A site that mixes aromatic rings with polar and charged groups poses a double chemical problem: a binder must cover nonpolar surface while compensating any polar group that it strips of water. The target here was peptide methionine sulfoxide reductase MsrA, an enzyme that repairs oxidized methionine, and the binder was a helical miniprotein of 78 residues.

Target sequence: MQTIILGGGCFWCTESVFLSVKGVQSVVSGYMGGDAVSANYEDVCSGTTGHVEVIKVEFDESVVPLEVVLDVFFATHDPTTMDRQGNDVGSQYRSVVFYTDEEQKPTVDRTINKLRDMGVNVVTEVHPAMEFYRAEESHQDFFNRNPGQAYCNFAIPPKLAKLRKEFSKYMVS

Starting binder: SDEAIVAQMNPEQRDHYEQMQRLIDKLENGEELTEEDQQAMRRIFAYMRRYIFSEDPVAKLMRRAFDRLIRLLERQQQ

Predicted structure:
Amino acid sequence: MQTIILGGGCFWCTESVFLSVKGVQSVVSGYMGGDAVSANYEDVCSGTTGHVEVIKVEFDESVVPLEVVLDVFFATHDPTTMDRQGNDVGSQYRSVVFYTDEEQKPTVDRTINKLRDMGVNVVTEVHPAMEFYRAEESHQDFFNRNPGQAYCNFAIPPKLAKLRKEFSKYMVS
Amino acid sequence: SDEAIVAQMNPEQRDHYEQMQRLIDKLENGEELTEEDQQAMRRIFAYMRRYIFSEDPVAKLMRRAFDRLIRLLERQQQ
């Protein structure tokens, strides 16, 4: 069982992707990079707190290896934009990997280097994990709980389609 | 009425609402979005995060306009 913390834009989107990955045992939306006082949705939306919208992923590495978790992450968001993910502008939407174990870092570096060798201008930050702040309950399992929400219906289905096409072995049914 | 709700908007709400309507009109007419339009779109997305759970009448009208804008963007992607 390993844990990794990932920021790839709006955490509703990243959450939905990893809820669909076989071997992932837990996906929790939250904040990382700022202080406890500002770890709430309203303050983080200002883009001034230092927080990233992240997901904390707990996964069984014997079912889904760390390399695959990272390949899914980089395939389902844009790692080439500073302080933005698509139309979502702000430092809270930046691309970041927070590793929880030093043994994970070589795999993170290899994944990024593979993308750079293919010509992708990866700007993803890589840091050891800091304090994780769980987001408000209304933000957990958001797409399943808010299936009529237009932003989610615009942003999430293309990511799930890519997951289904490229990572079918690792999708939950 | 929608007109009565629009009259209640503060200047910031009014500006974002008018930008949404302008972009909706462009997309309905099949016009391409300029870089300035894309920047306006990004500001609208950032602003609308404040209104995801509000039951205020202004917030509801803003969300309805935003939902229409999103559906038009989705059609453009196909």

All structures and effects described here were computed from predicted models of the interface, and none was measured. Each mutant was made from the best design so far, and substitutions always refer to the binder. The starting design could not be placed on the target with confidence.

The first mutant, F to K at position 45 in helix 3, gave a predicted loss. It traded an aromatic ring for a flexible, charged chain, but neither version had a reliable binding mode, so no contact could explain the result.

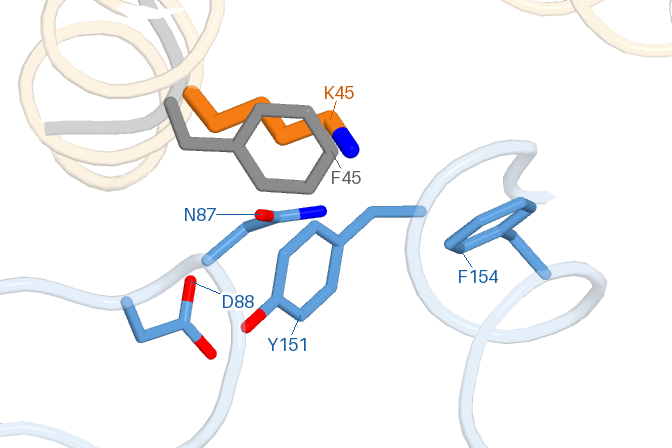
F to K at position 45, with the old side chain in gray, the new one in orange, and target residues N87, D88, Y151 and F154 in blue. Only one of the repeated predictions is pictured each time, with dashes for its possible hydrogen bonds; a bond that most other predictions lack is treated as absent in the text.

Combining R to E at position 42 with R to F at position 49, both in helix 3, had a negative predicted effect. Positive charges gave way to an acid and a ring. The binder's placement remained uncertain, and neither substitution could be blamed individually.

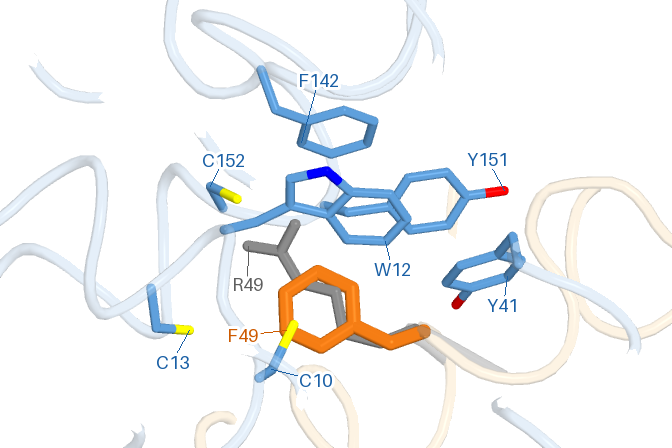
R to F at position 49, with the old binder overlaid on the new pose and target residues including W12, Y41 and Y151.

With M to D at position 41, predicted affinity was lower. Aspartate generally suits a helix less well than methionine, which may have mattered in helix 3, but there was no dependable interface to inspect. The starting design was kept.

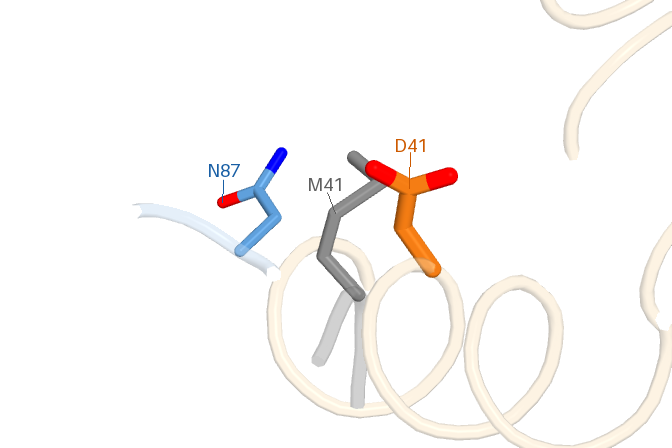
M to D at position 41, shown with target N87.

E to S at position 74, in helix 4, brought a predicted gain. The binder now settled into a defined position, with its serine against target F154. A plausible reading is that a small neutral group was easier to accommodate beside that ring than a charged carboxylate. This mutant became the best design so far.

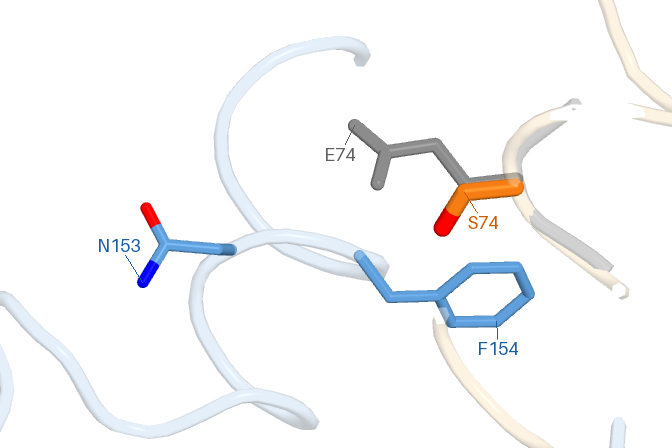
E to S at position 74, shown with target N153 and F154.

Q to R at position 77, a turn further along helix 4, left predicted affinity essentially unchanged. Both side chains lay against target F154, and arginine added a hydrogen bond to its backbone. Meanwhile binder I70 lost contact with target Y151, perhaps offsetting the new bond. The substitution was not kept.

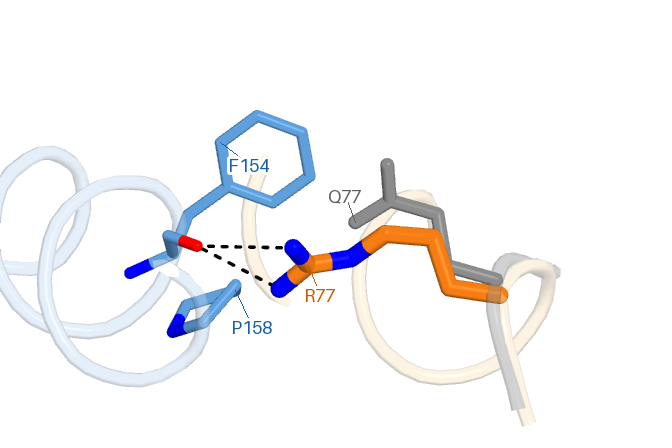
Q to R at position 77, shown with target F154 and P158.

The mutant pairing R to S at position 49 with R to K at position 50 suffered a large predicted loss. From helix 3, binder R49 had formed a salt bridge with target D88, hydrogen-bonded to target Y151, and rested against that ring and target C10. Binder R50 had only grazed target C45. The mutant could no longer be placed reliably. Shortening residue 49 was the likelier cause, although it was not tested alone.

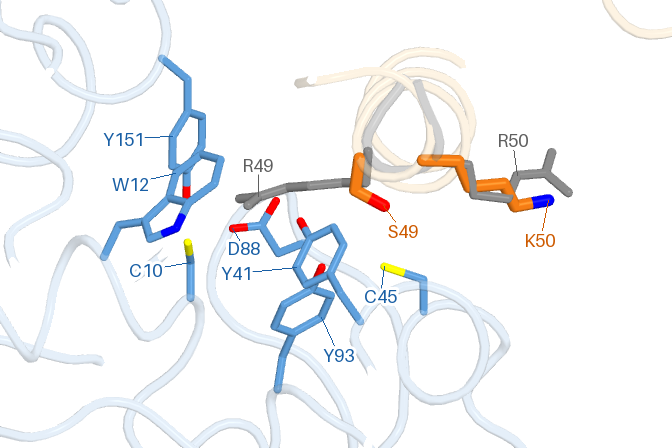
R to S at position 49 and R to K at position 50, with target residues including C10, C45, D88 and Y151.

For F to I at position 45, the predicted effect was negative. The phenylalanine had lain against target N87 and Y151, whereas with isoleucine the binding mode became uncertain. Hydrophobicity alone was apparently insufficient, perhaps because a branched chain cannot reproduce the reach and flat face of a ring.

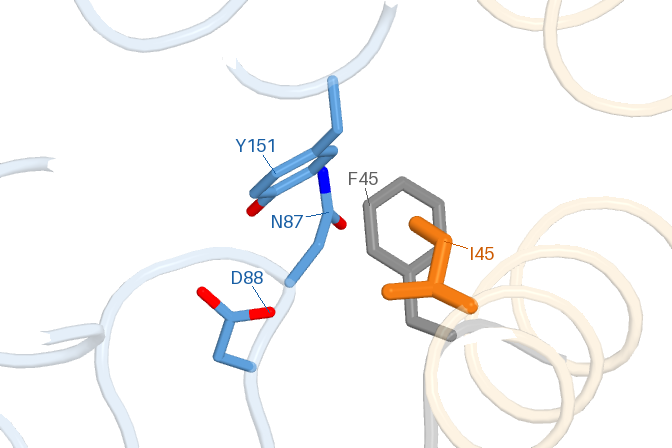
F to I at position 45, shown with target N87, D88 and Y151.

R to N at position 42 together with Y to F at position 47 made no appreciable difference to predicted affinity. Binder R42 had touched target N87 and V89 while sitting near the like charge of target R84. Asparagine removed that repulsion, kept the V89 contact and hydrogen-bonded to N87, but binder I70 parted from target Y151. Residue 47, also in helix 3, made no consistent target contact in either form. The pair was set aside.

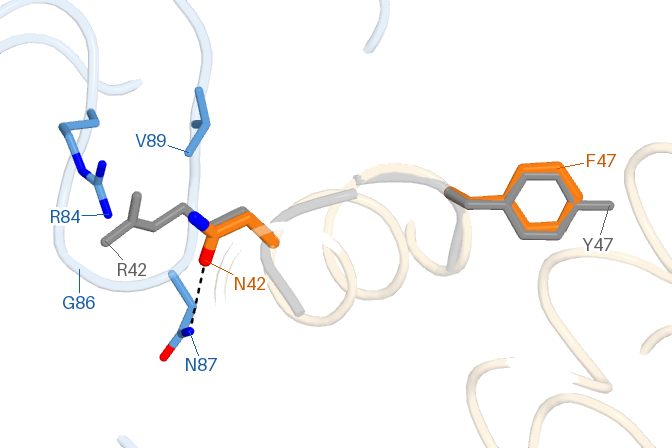
R to N at position 42 and Y to F at position 47, shown with target R84, G86, N87 and V89.

The next mutant carried F to I at position 45, R to Y at position 49 and R to K at position 50, and its predicted affinity was lower. No trustworthy complex emerged. Tyrosine could not have replaced the salt bridge from binder R49 to target D88, but isoleucine at 45 had already been unfavorable alone, so the roles of the other substitutions stayed unclear.

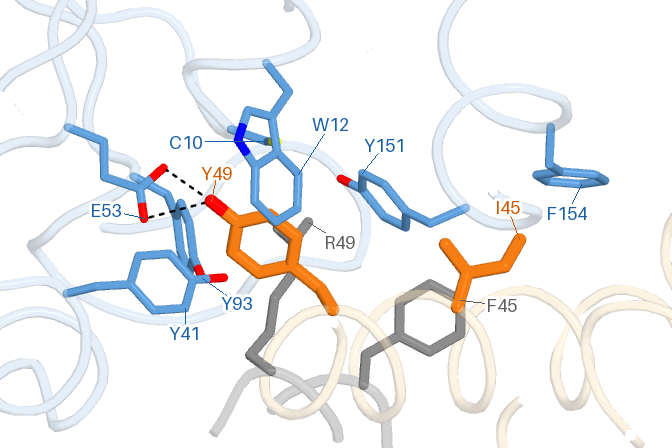
R to Y at position 49 and F to I at position 45, with target residues including W12, Y41, Y151 and F154.

R to K at position 42 produced a large predicted loss. Arginine had leaned on target N87 and V89, and with lysine the binder had no well-defined position. Lysine retained the charge near target R84 while giving up the flat guanidinium group, which may have made that charge tolerable. Even a conservative substitution can be costly.

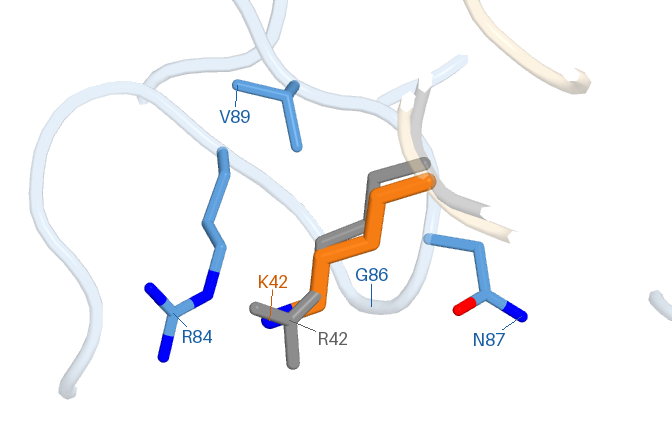
R to K at position 42, shown with target R84, G86, N87 and V89.

When R to N at position 42, S to I at position 74 and Q to R at position 77 were combined, predicted affinity was much higher. Binder N42 hydrogen-bonded to target N87 and fitted against N87 and V89, without placing a positive charge near target R84. Binder I74 offered target F154 more nonpolar surface than serine had, and binder R77 bonded to the backbone of that same residue. Binder F45 also reached F154, while contacts from binder I52 to target Y41 and from binder I70 to target Y151 disappeared.

The substitutions at 42 and 77 had appeared earlier in mutants with no net effect, which pointed toward the isoleucine. It was never isolated, however, and the gain may have required the combination. All three were carried forward.

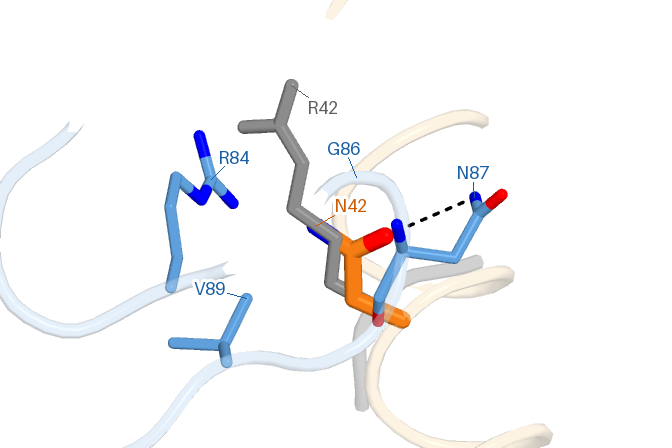
R to N at position 42, shown with target R84, G86, N87 and V89.

D to S at position 67, in helix 4, had a positive predicted effect. Aspartate had pressed against target A150, which serine only brushed, and binder I52 regained its contact with target Y41. An alanine methyl group offers a carboxylate nothing in return for lost water, so removing the charge may have relieved a penalty. The serine was retained.

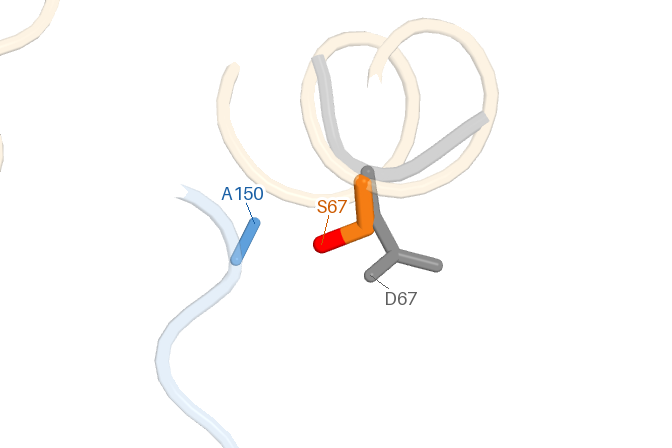
D to S at position 67, shown with target A150.

R to K at position 49 with I to V at position 52 yielded a large predicted gain. Lysine preserved the salt bridge to target D88 and the contact with target Y151. It gave up arginine's hydrogen bond to Y151 and contact with target C10, but met target W12, hydrogen-bonded to target Y93 and made a backbone hydrogen bond with target Y41. In the loop after helix 3, valine stayed against target W12 and F142 while releasing Y41, and binder F66 newly reached target Y151.

The smaller side chains may have fitted better among these rings, though their separate contributions were unknown. Both became part of the best design so far.

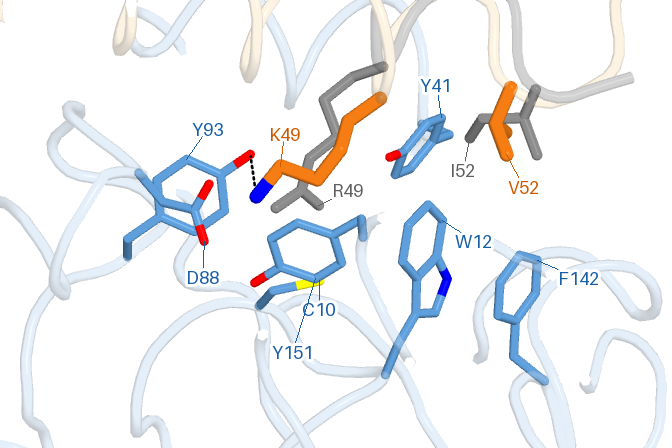
R to K at position 49 and I to V at position 52, with target residues including W12, Y41, D88, Y93 and F142.

F to L at position 45 plus S to Y at position 67 had a strongly negative predicted effect. Binder F45 had spanned target N87, Y151 and F154, and binder S67 had skimmed target A150. The mutant had no reliable placement. Removing the ring at 45, adding bulk at 67, or both could have been responsible.

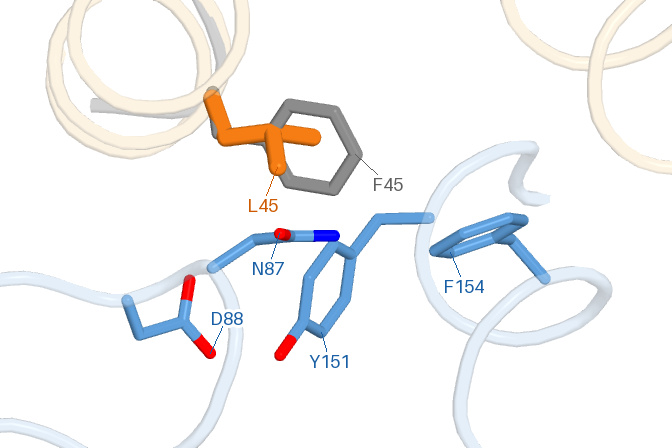
F to L at position 45, shown with target N87, D88, Y151 and F154.

After F to W at position 45, predicted affinity was much lower. Tryptophan kept the contacts with target N87, Y151 and F154 and added a hydrogen bond to target D88. Yet binder K49 lost its bond to target Y93, and binder F66 separated from target Y151. The larger ring seemingly gained its bond at its neighbors' expense.

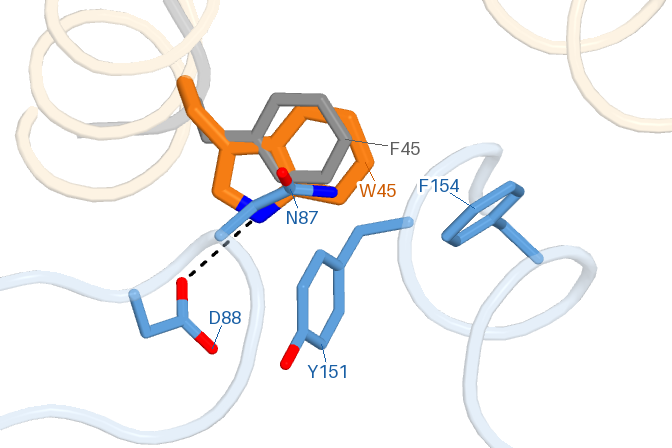
F to W at position 45, shown with target N87, D88, Y151 and F154.

F to Y at position 53, in the loop, led to a large predicted loss. Phenylalanine had nestled against target S138, H139 and F142, but tyrosine retained only F142. The added hydroxyl may have lacked room or a polar partner, displacing the ring.

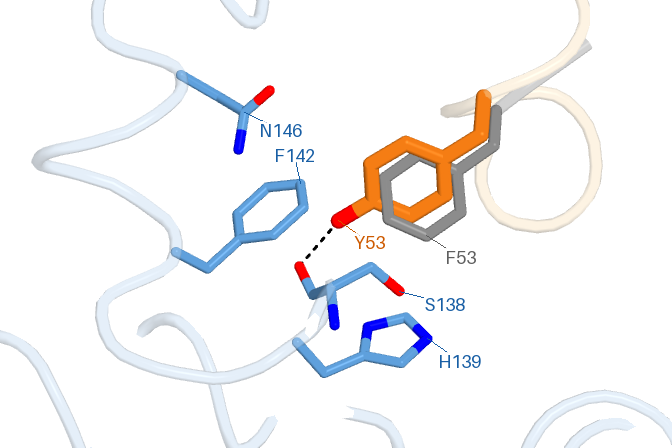
F to Y at position 53, shown with target S138, H139, F142 and N146.

With K to A at position 49 and F to T at position 66, predicted affinity fell sharply. Alanine could not supply lysine's bonds to target D88 and Y93, and threonine lacked the ring that had covered target A150 and Y151 from helix 4. The binding mode became uncertain, and the loss could not be divided between the substitutions.

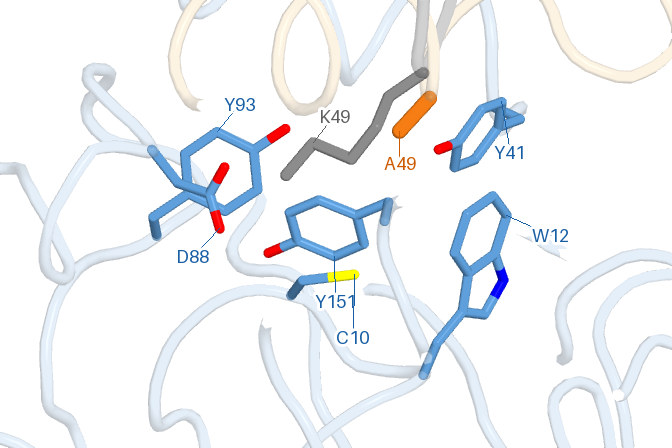
K to A at position 49, with target residues including W12, D88, Y93 and Y151.

The best design overall carried R to N at position 42, R to K at position 49, I to V at position 52, D to S at position 67, E to I at position 74 (by way of serine) and Q to R at position 77. It had a confidently modelled interface and showed a large predicted gain over the start.

Final binder: SDEAIVAQMNPEQRDHYEQMQRLIDKLENGEELTEEDQQAMNRIFAYMKRYVFSEDPVAKLMRRAFSRLIRLLIRQRQ

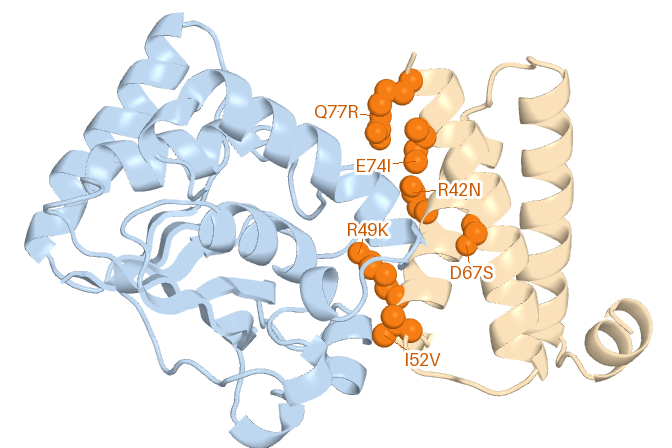
The whole final complex, with the target in pale blue, the binder in pale orange and the side chains that differ from the start as orange spheres.

On helix 3 of the binder, the predictions favored phenylalanine at 45 against target N87, Y151 and F154, and a long positive side chain at 49 reaching target D88, best as lysine accompanied by valine at 52. A neutral amide at 42 suited target N87, and binder R50 formed a salt bridge with target E42 in the final model. In the loop, the predictions favored nonpolar residues, with valine at 52 against target W12 and F142 and phenylalanine at 53 against target S138, H139 and F142.

On helix 4, the favored arrangement was largely hydrophobic. Binder F66 covered target A150 and Y151, with a small neutral residue beside it at 67. Binder I70, L73 and I74 gathered around target F154, and binder R77 bonded to its backbone, although positions 70 and 73 were never varied.

The predictions argued against acids at binder positions 67 and 74, lysine at 42, tyrosine at 53 and every tested replacement for phenylalanine at 45. Mutants lacking the positive charge at 49 also fared poorly, though each carried other substitutions. An added hydrogen bond was no guarantee of a predicted gain, so each substitution had to be judged together with its effects on the rest of the interface.